Substitutions in a nanobody designed against a ParB N-terminal domain-containing protein

Target, a ParB N-terminal domain-containing protein from Escherichia coli: MFRRKKVELETTVHPLNPRNQEALSVNAVRDILKDIEARGVDTEGVAVKRNGVYLLIEGSRRRFCCIQSAKELPLWVLPDDVNADDINSIISATQTSRRFFIS

Starting nanobody, numbered sequentially rather than by an antibody scheme: EVQLVESGGGLVQTGGSLRLSCTASGSISSFLAMGWYRQVPGTQYELVAGILRTGTIYYEDSVKGRFTISRDNAKNTLYLQMNSLKPEDTGMYYCAGWNPSTRRSSWGQGTQVTVSS

This is the structural model for those sequences.
């Protein structure tokens, strides 16, 4: 389900998200933050809802940027009963994006 | 960009059946998740049924046992078979898919389903 969420109050990072312990700073996400400030958020994070909170499977850096810029984060929300294998499959598919190349 | 077009909506009496089709302009295997959503104007979208690339299927509780989601990758088409229709099933039905490479969803324009008493 597509939703726009007030990020700071309504979201946190899912334990299975490979970036769940990532320390973020404005300098680390400067290009993403500039894009969001200029053009808004045009990609969607992925979340599952648990106990009234949206746990981000994907989009933790965009979450941080939305907090800094006071923007809402668009989310593709999975069913509440999604299993860990499906969550890991989603994580694998999003980790193969071109944005992981270093050079 | 893959475009989605819904068809098969219409007016049907309570207890009737409809089959919705969602035809894609390209490969639906590019979507990690696809689903059928419904909306009554002025309300939020409700997920009716979803299917993941892995084949895992989800249904809203109110449609379990009455609705069946399926896909045909060769025809680039997602289906929703709706049986035992009730007036509360009335709404605009949308097909949607989420692409993990672009991190964007694609949505059709919707097809109206109206169930009369």
């Amino acid at each position: 389900m597509f939703r726009r969420k007030k990020v700071e109050l309504e979201t946190t990072v899912h334990p299975l998200n490979p970036r769940n312990q990532e320390a973020l700073s404005v300098n680390a996400v400067r290009d993403i933050l500039k894009d969001i400030e200029a053009r808004g958020v045009d990609t969607e994070g992925v979340a599952v809802k648990r106990n009234g909170v949206y746990l981000l499977i994907e989009g933790s850096r965009r979450r941080f940027c939305c907090i800094q810029s006071a923007k809402e984060l668009p989310l593709w929300v999975l069913p509440d009963d999604v299993n860990a294998d499906d969550i890991n499959s989603i994580i694998s598919a999003t980790q193969t994006s071109r944005r992981f190349f270093i050079s | 960009e893959v475009q989605l077009v819904e068809s098969g909506g219409g007016l049907v009496q309570t207890g009737g059946s409809l089959r919705l089709s969602c035809t894609a302009s390209g490969s639906i295997s590019s979507f990690l998740a696809m689903g059928w959503y419904r909306q009554v104007p002025g309300t939020q979208y409700e997920l009716v049924a979803g299917i993941l690339r892995t084949g895992t299927i989800y249904y809203e509780d109110s449609v379990k046992g009455r609705f069946t989601i399926s896909r045909d990758n060769a025809k680039n088409t997602l289906y929703l078979q709706m049986n035992s229709l009730k007036p509360e099933d009335t709404g605009m039905y949308y097909c949607a898919g989420w692409n993990p490479s672009t991190r964007r969803s694609s949505w059709g324009q919707g097809t109206q389903v109206t169930v009369s008493s």

All structures are computed, and every statement about binding rests on a prediction rather than a measurement.

Design 1. The starting nanobody is the first template. L52Y enlarges a CDR2 leucine that rests against D86 on a target helix. The design underperforms in silico. It has no reliable modelled pose, but a tyrosine ring may be too bulky for this spot.

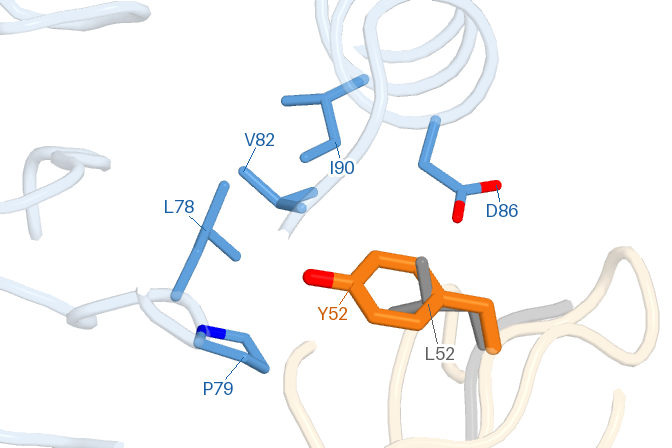
L52Y near target P79, V82 and D86, with the old side chain in gray, the new one in orange and target residues in blue. Dashes in these pictures mark polar contacts in a single prediction; a bond that most other predictions lack is treated as absent in the text.

Design 2. L32A, T56I and R103M are made together. L32 in CDR1 touches target I90 and A93, and T56 in CDR2 hydrogen-bonds to target D86. R103 in CDR3 forms a salt bridge with target E58 and a backbone hydrogen bond with target E44. The combination underperforms the template in silico and cannot be placed with confidence. Losing polar partners for target D86 and E58 may contribute, though no substitution is isolated.

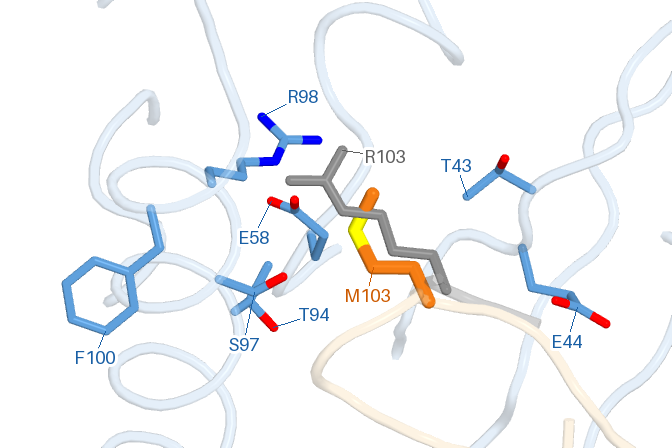
R103M near target T43, E44 and E58.

Design 3. P100H, R103F and S105E all fall in CDR3. P100 lies against target A93, R103 pairs with target E58, and S105 hydrogen-bonds to target E44 while touching target W76. In silico, this design underperforms, and its pose is uncertain. Removing a positive charge and adding a negative one beside target glutamates is plausibly unfavorable.

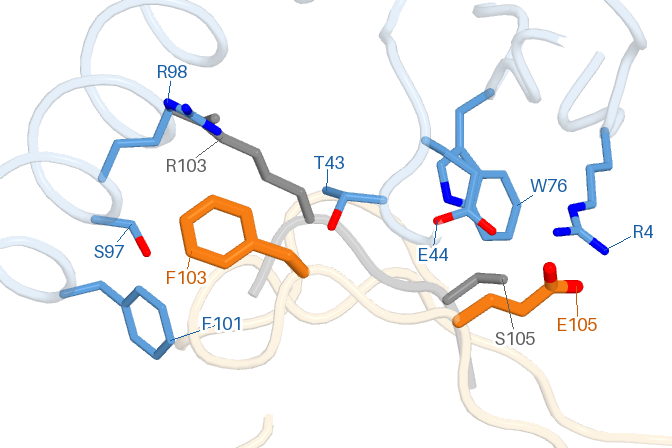
R103F and S105E near target T43, E44 and W76.

Design 4. Y58L replaces a CDR2 tyrosine that covers target loop residues P79, D81 and V82 and hydrogen-bonds to target D86. The leucine variant underperforms in silico. No dependable pose emerges; leucine lacks the hydroxyl and probably cannot cover the loop as a broad, flat ring does.

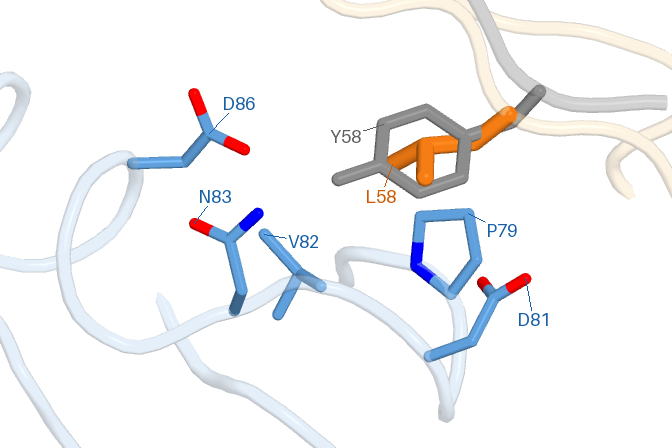
Y58L near target P79, D81, V82 and D86.

Design 5. A33M lengthens a CDR1 residue that only grazes target W76. This design outperforms the template in silico and takes its place. M33 reaches target V46, W76 and L78, which suggests that its flexible, nonpolar chain fills hydrophobic space left open by alanine.

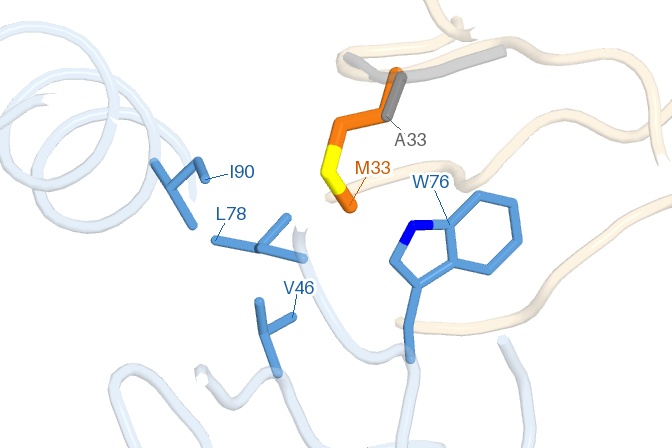
A33M near target V46, W76 and L78.

Design 6. Y58V, W98Y and R103N shrink three side chains. Y58 covers the target loop around P79, W98 in CDR3 lies against target V46, W76 and T94, and R103 pairs with target E58. Together they underperform in silico by a wide margin, leaving no credible pose. Reduced aromatic surface and the missing charge could both be responsible.

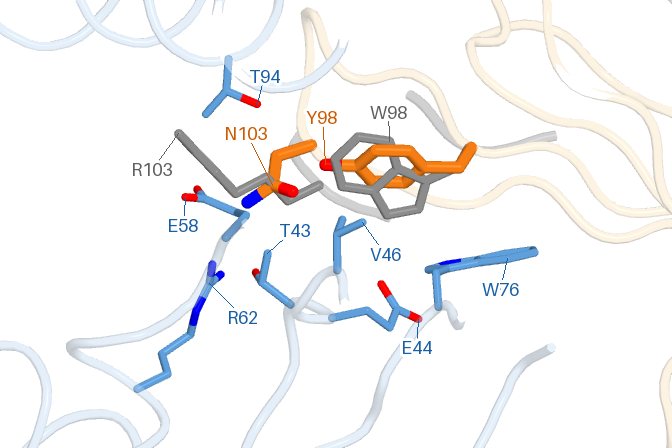
R103N and W98Y near target E44, V46, E58 and W76.

Design 7. R103A truncates the arginine, which touches target T43, forms the salt bridge with target E58 and hydrogen-bonds to the backbone of target E44 and T94. The result underperforms in silico. A103 keeps the contact with T43 and the backbone bond to E44, and binder P100 gains contact with target T94. The deficit therefore probably comes from the lost side-chain bonds to target E58 and T94.

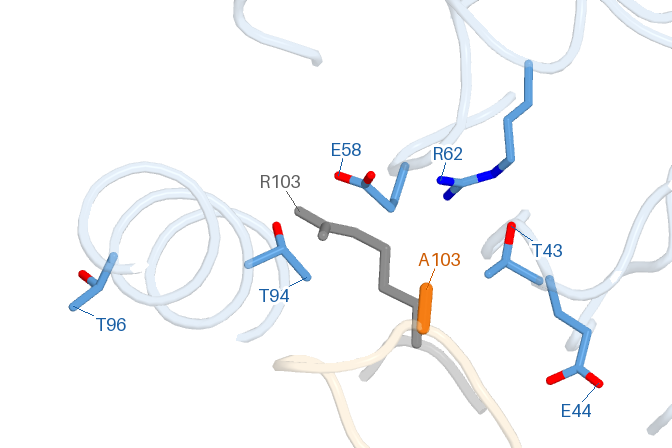
R103A near target T43, E44, E58 and T94.

Design 8. G97P alters a CDR3 glycine that makes only glancing contact with target W76. The proline variant underperforms heavily in silico and has no trustworthy pose. So faint a contact does not explain this. Proline restricts the backbone and removes its amide hydrogen, which may displace the neighboring binder W98.

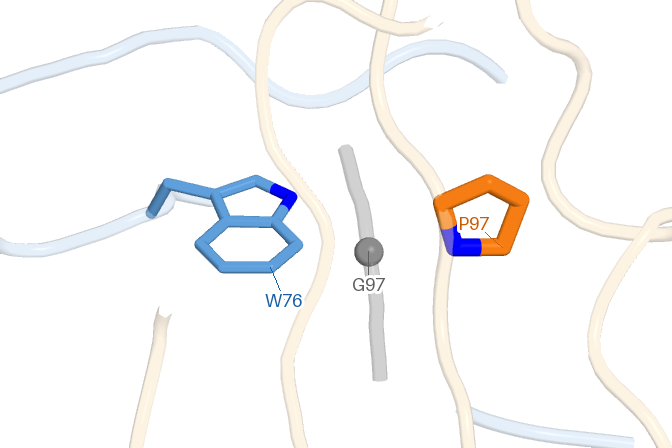
G97P beside target W76.

Design 9. L32A, now made alone, shortens the leucine that touches target I90 and A93. It outperforms the template in silico and is carried forward. A32 makes no persistent contact, but binder W98 gains a hydrogen bond to the backbone of target E44 and contact with target E58, and binder P100 reaches target T94. Hydrogen bonds from binder Q44 to target R3 and binder Y58 to target D86 disappear. Removing the leucine may let CDR3 settle more closely against the target.

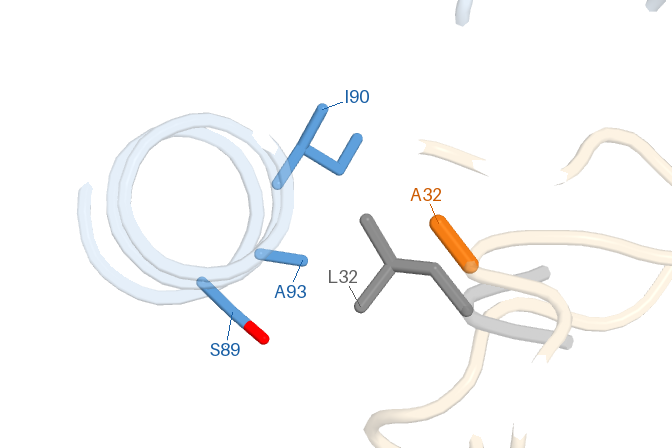
L32A near target S89, I90 and A93.

Design 10. R103Q puts a neutral, polar side chain in place of the arginine that bonds to target E58 and the backbone of target T94. In silico, the glutamine underperforms. Q103 hydrogen-bonds to target E58 and R62 and retains the backbone bond with target E44. Binder Y58 regains its bond to target D86, while binder W98 loses touch with target E58. Neutral hydrogen bonds apparently cannot replace arginine's charge and reach.

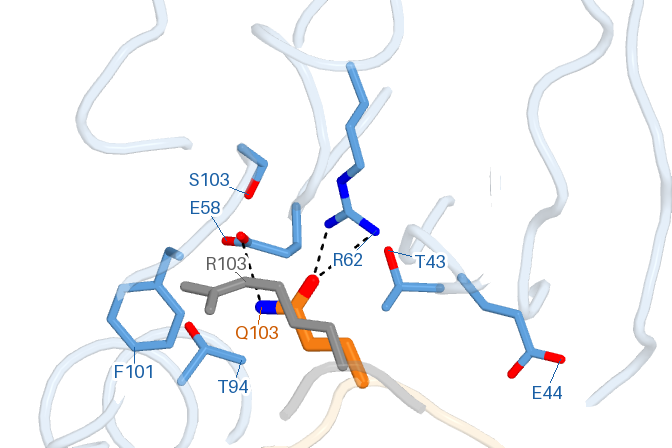
R103Q near target E44, E58, R62 and T94.

Design 11. I51T makes a CDR2 residue smaller and more polar where it just brushes target M1. The design is level with the template in silico and is not adopted. T51 has no lasting target contact, consistent with a position that contributes little to the interface.

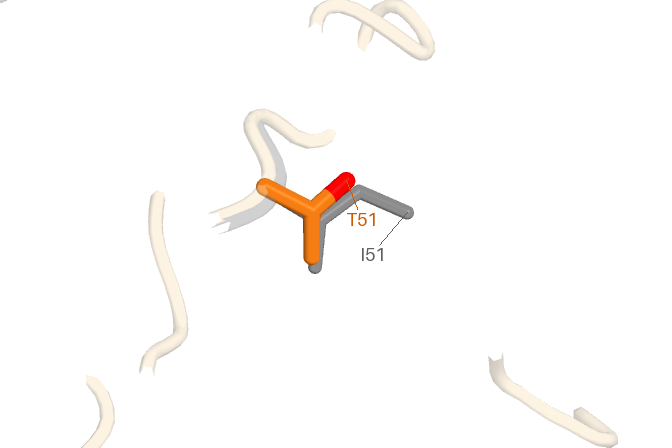
I51T, with no target residue close enough to be drawn.

Design 12. S101G removes a CDR3 side chain in marginal contact with target A93. Performance in silico is essentially unchanged, and the template stays. G101 only skims target S97, so the serine probably adds little.

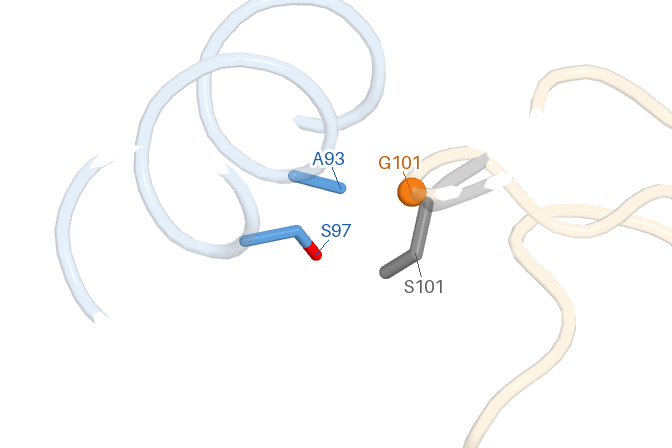
S101G near target A93 and S97.

Design 13. L52K, Y58I and W98R are combined. L52 touches target M1 and D86, Y58 touches target P79, and W98 lies among target E44, V46, E58, W76 and T94. The design severely underperforms in silico, with no well-defined pose. Although the new positive charges might suit the nearby target acids, two aromatic rings are lost, and arginine is likely a poor fit against target V46 and W76. The individual effects cannot be separated.

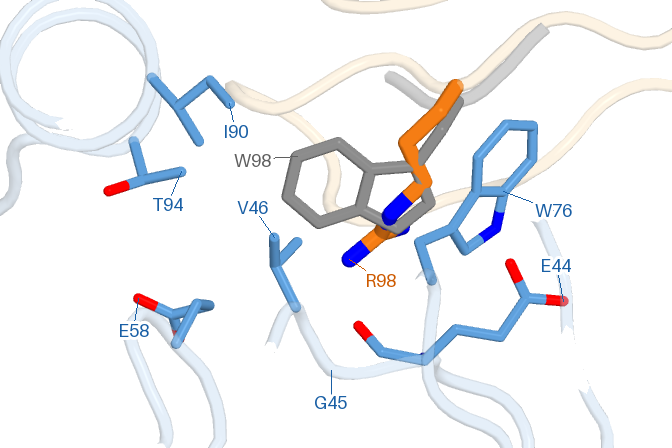
W98R near target E44, V46, E58 and W76, with the variant laid onto the template's pose.

Design 14. A32I, P100T and R104N span CDR1 and CDR3. A32 has no regular contact, P100 touches target A93 and T94, and R104 touches target T43 and forms a salt bridge with target D42. This combination outperforms in silico, and all three substitutions enter the template. I32 meets target V46 and I90, T100 meets target A93 and S97, and N104 hydrogen-bonds to the backbone of target D42 while touching target T43 and E44. Binder R53 now reaches target A93 and binder R103 bonds to target S97. Binder M33 trades target V46 for P79, and binder L47 leaves target M1. Branched isoleucine may fit where leucine fitted less well, but the gain belongs to the set as a whole.

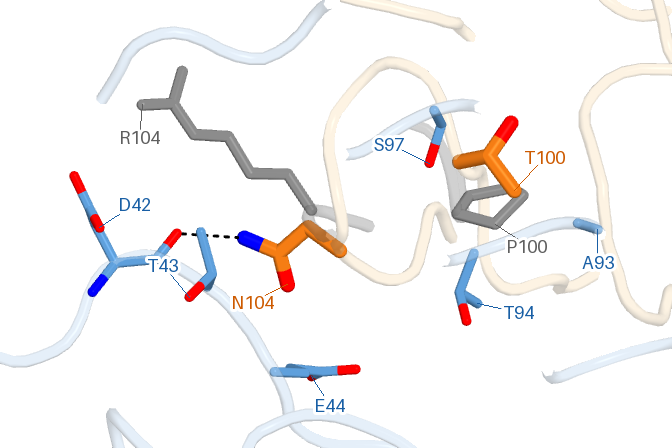
R104N and P100T near target D42, T43, E44, A93 and S97.

Design 15. N104D turns the amide that bonds to the backbone of target D42 into a carboxylate. The aspartate underperforms the template in silico. D104 still touches target T43 and bonds to the backbone of target E44 instead, while binder R103 and S105 lose their backbone bonds to E44. A negative charge beside target D42 and E44 probably pushes this stretch of CDR3 out of alignment.

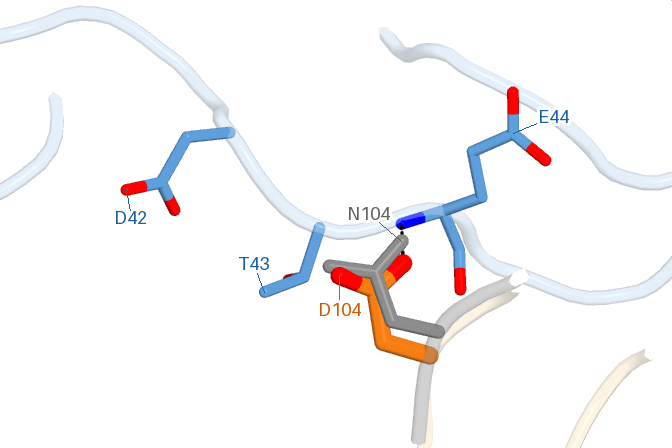
N104D near target D42, T43 and E44.

Design 16. M33L, L52V and Y58Q are made together. M33 touches target W76 and P79, L52 touches target D86, and Y58 covers target P79, D81 and V82. In silico, the design underperforms by a large margin. L33 meets target M1, W76 and L78, while V52 and Q58 both rest on target P79, and binder T56 picks up target P79 and V82. Farther away, binder R103 loses its bonds to the backbone of target E44 and T94. This suggests a shift of the whole nanobody, which cannot be traced to one substitution.

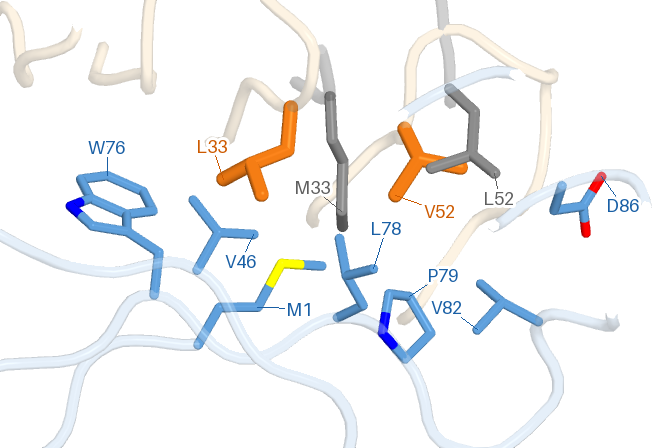
M33L and L52V near target W76, L78, P79 and D86.

Design 17. T100I exchanges the threonine lying against target A93 and S97 for a larger, nonpolar residue. The design roughly matches the template in silico and is not kept. I100 contacts those residues only lightly, binder R53 leaves target A93, and binder N104 swaps close contact with target E44 for a bond to its backbone. Extra hydrophobic bulk seems to offer nothing here.

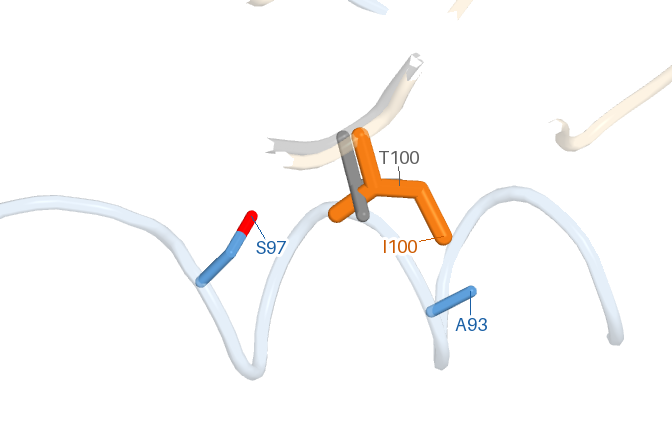
T100I near target A93 and S97.

Design 18. Y58H, T100P and R103G are introduced at once. Y58 covers the target loop from P79 to V82, and T100 touches target A93 and S97. R103 pairs with target E58, bonds to target E44, T94 and S97, and touches target T43 and F101. The trio greatly underperforms in silico, and its placement is unresolved. Proline was compatible with earlier templates, so the changes at binder positions 58 and 103 are the likelier causes.

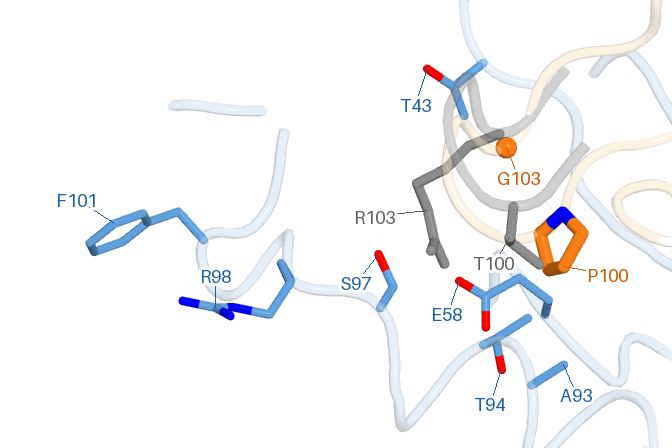
R103G and T100P near target E58, A93, T94 and S97.

Design 19. R103G alone removes the side chain that links target E58, T94, S97 and F101. It underperforms in silico, though by less than design 18. G103 only brushes target T43 and E44. New contacts from binder L47 to target P79, T100 to target T94 and N104 to the backbone of target E44 apparently fail to compensate. As with alanine and glutamine, the loss of the salt bridge is a likely reason.

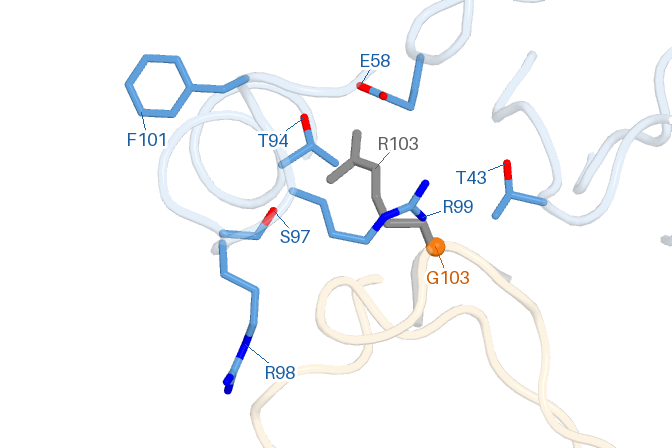
R103G near target T43, E58, T94 and S97.

The best overall is design 14, which carries L32I, A33M, P100T and R104N relative to the starting nanobody. It far outperforms the start in silico, although its predicted interface is only moderately confident.

Final sequence: EVQLVESGGGLVQTGGSLRLSCTASGSISSFIMMGWYRQVPGTQYELVAGILRTGTIYYEDSVKGRFTISRDNAKNTLYLQMNSLKPEDTGMYYCAGWNTSTRNSSWGQGTQVTVSS

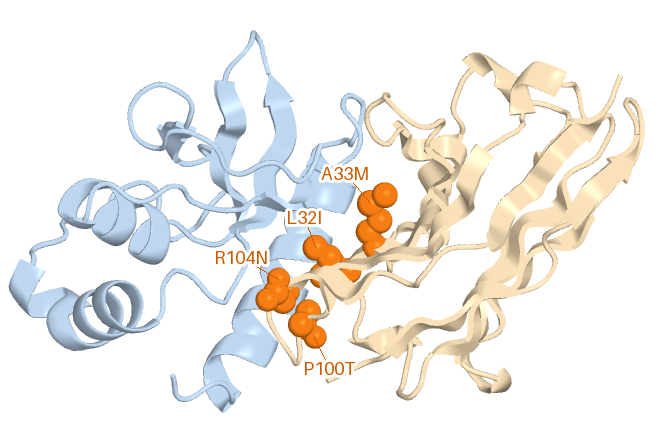
The final complex, with the target in pale blue, the binder in pale orange and the side chains that differ from the start as orange spheres.

The predictions favor a binder that covers the target's hydrophobic surface around V46 and W76 and supplies polar partners to the acids around it. Binder M33 and W98 cover that surface, supported by Y37, A96 and W107; a long nonpolar chain is preferred to alanine at position 33. Tryptophan is the safer choice at binder position 98, although it was replaced only in combinations. At binder position 32, alanine is favored over leucine, and isoleucine is part of the best combination.

In CDR3, the predictions favor arginine at position 103 to pair with target E58, a neutral amide over an acid at 104, and retention of the S105 hydrogen bonds to target E44. In CDR2, they favor tyrosine at 58 over the target's P79 loop and leucine over tyrosine at 52, with T54 and T56 bonding to target D86. Binder positions 51, 100 and 101 appear more tolerant. The changes to avoid are proline at binder position 97, negative charge near target D42 and E44, and loss of binder Y58 or R103.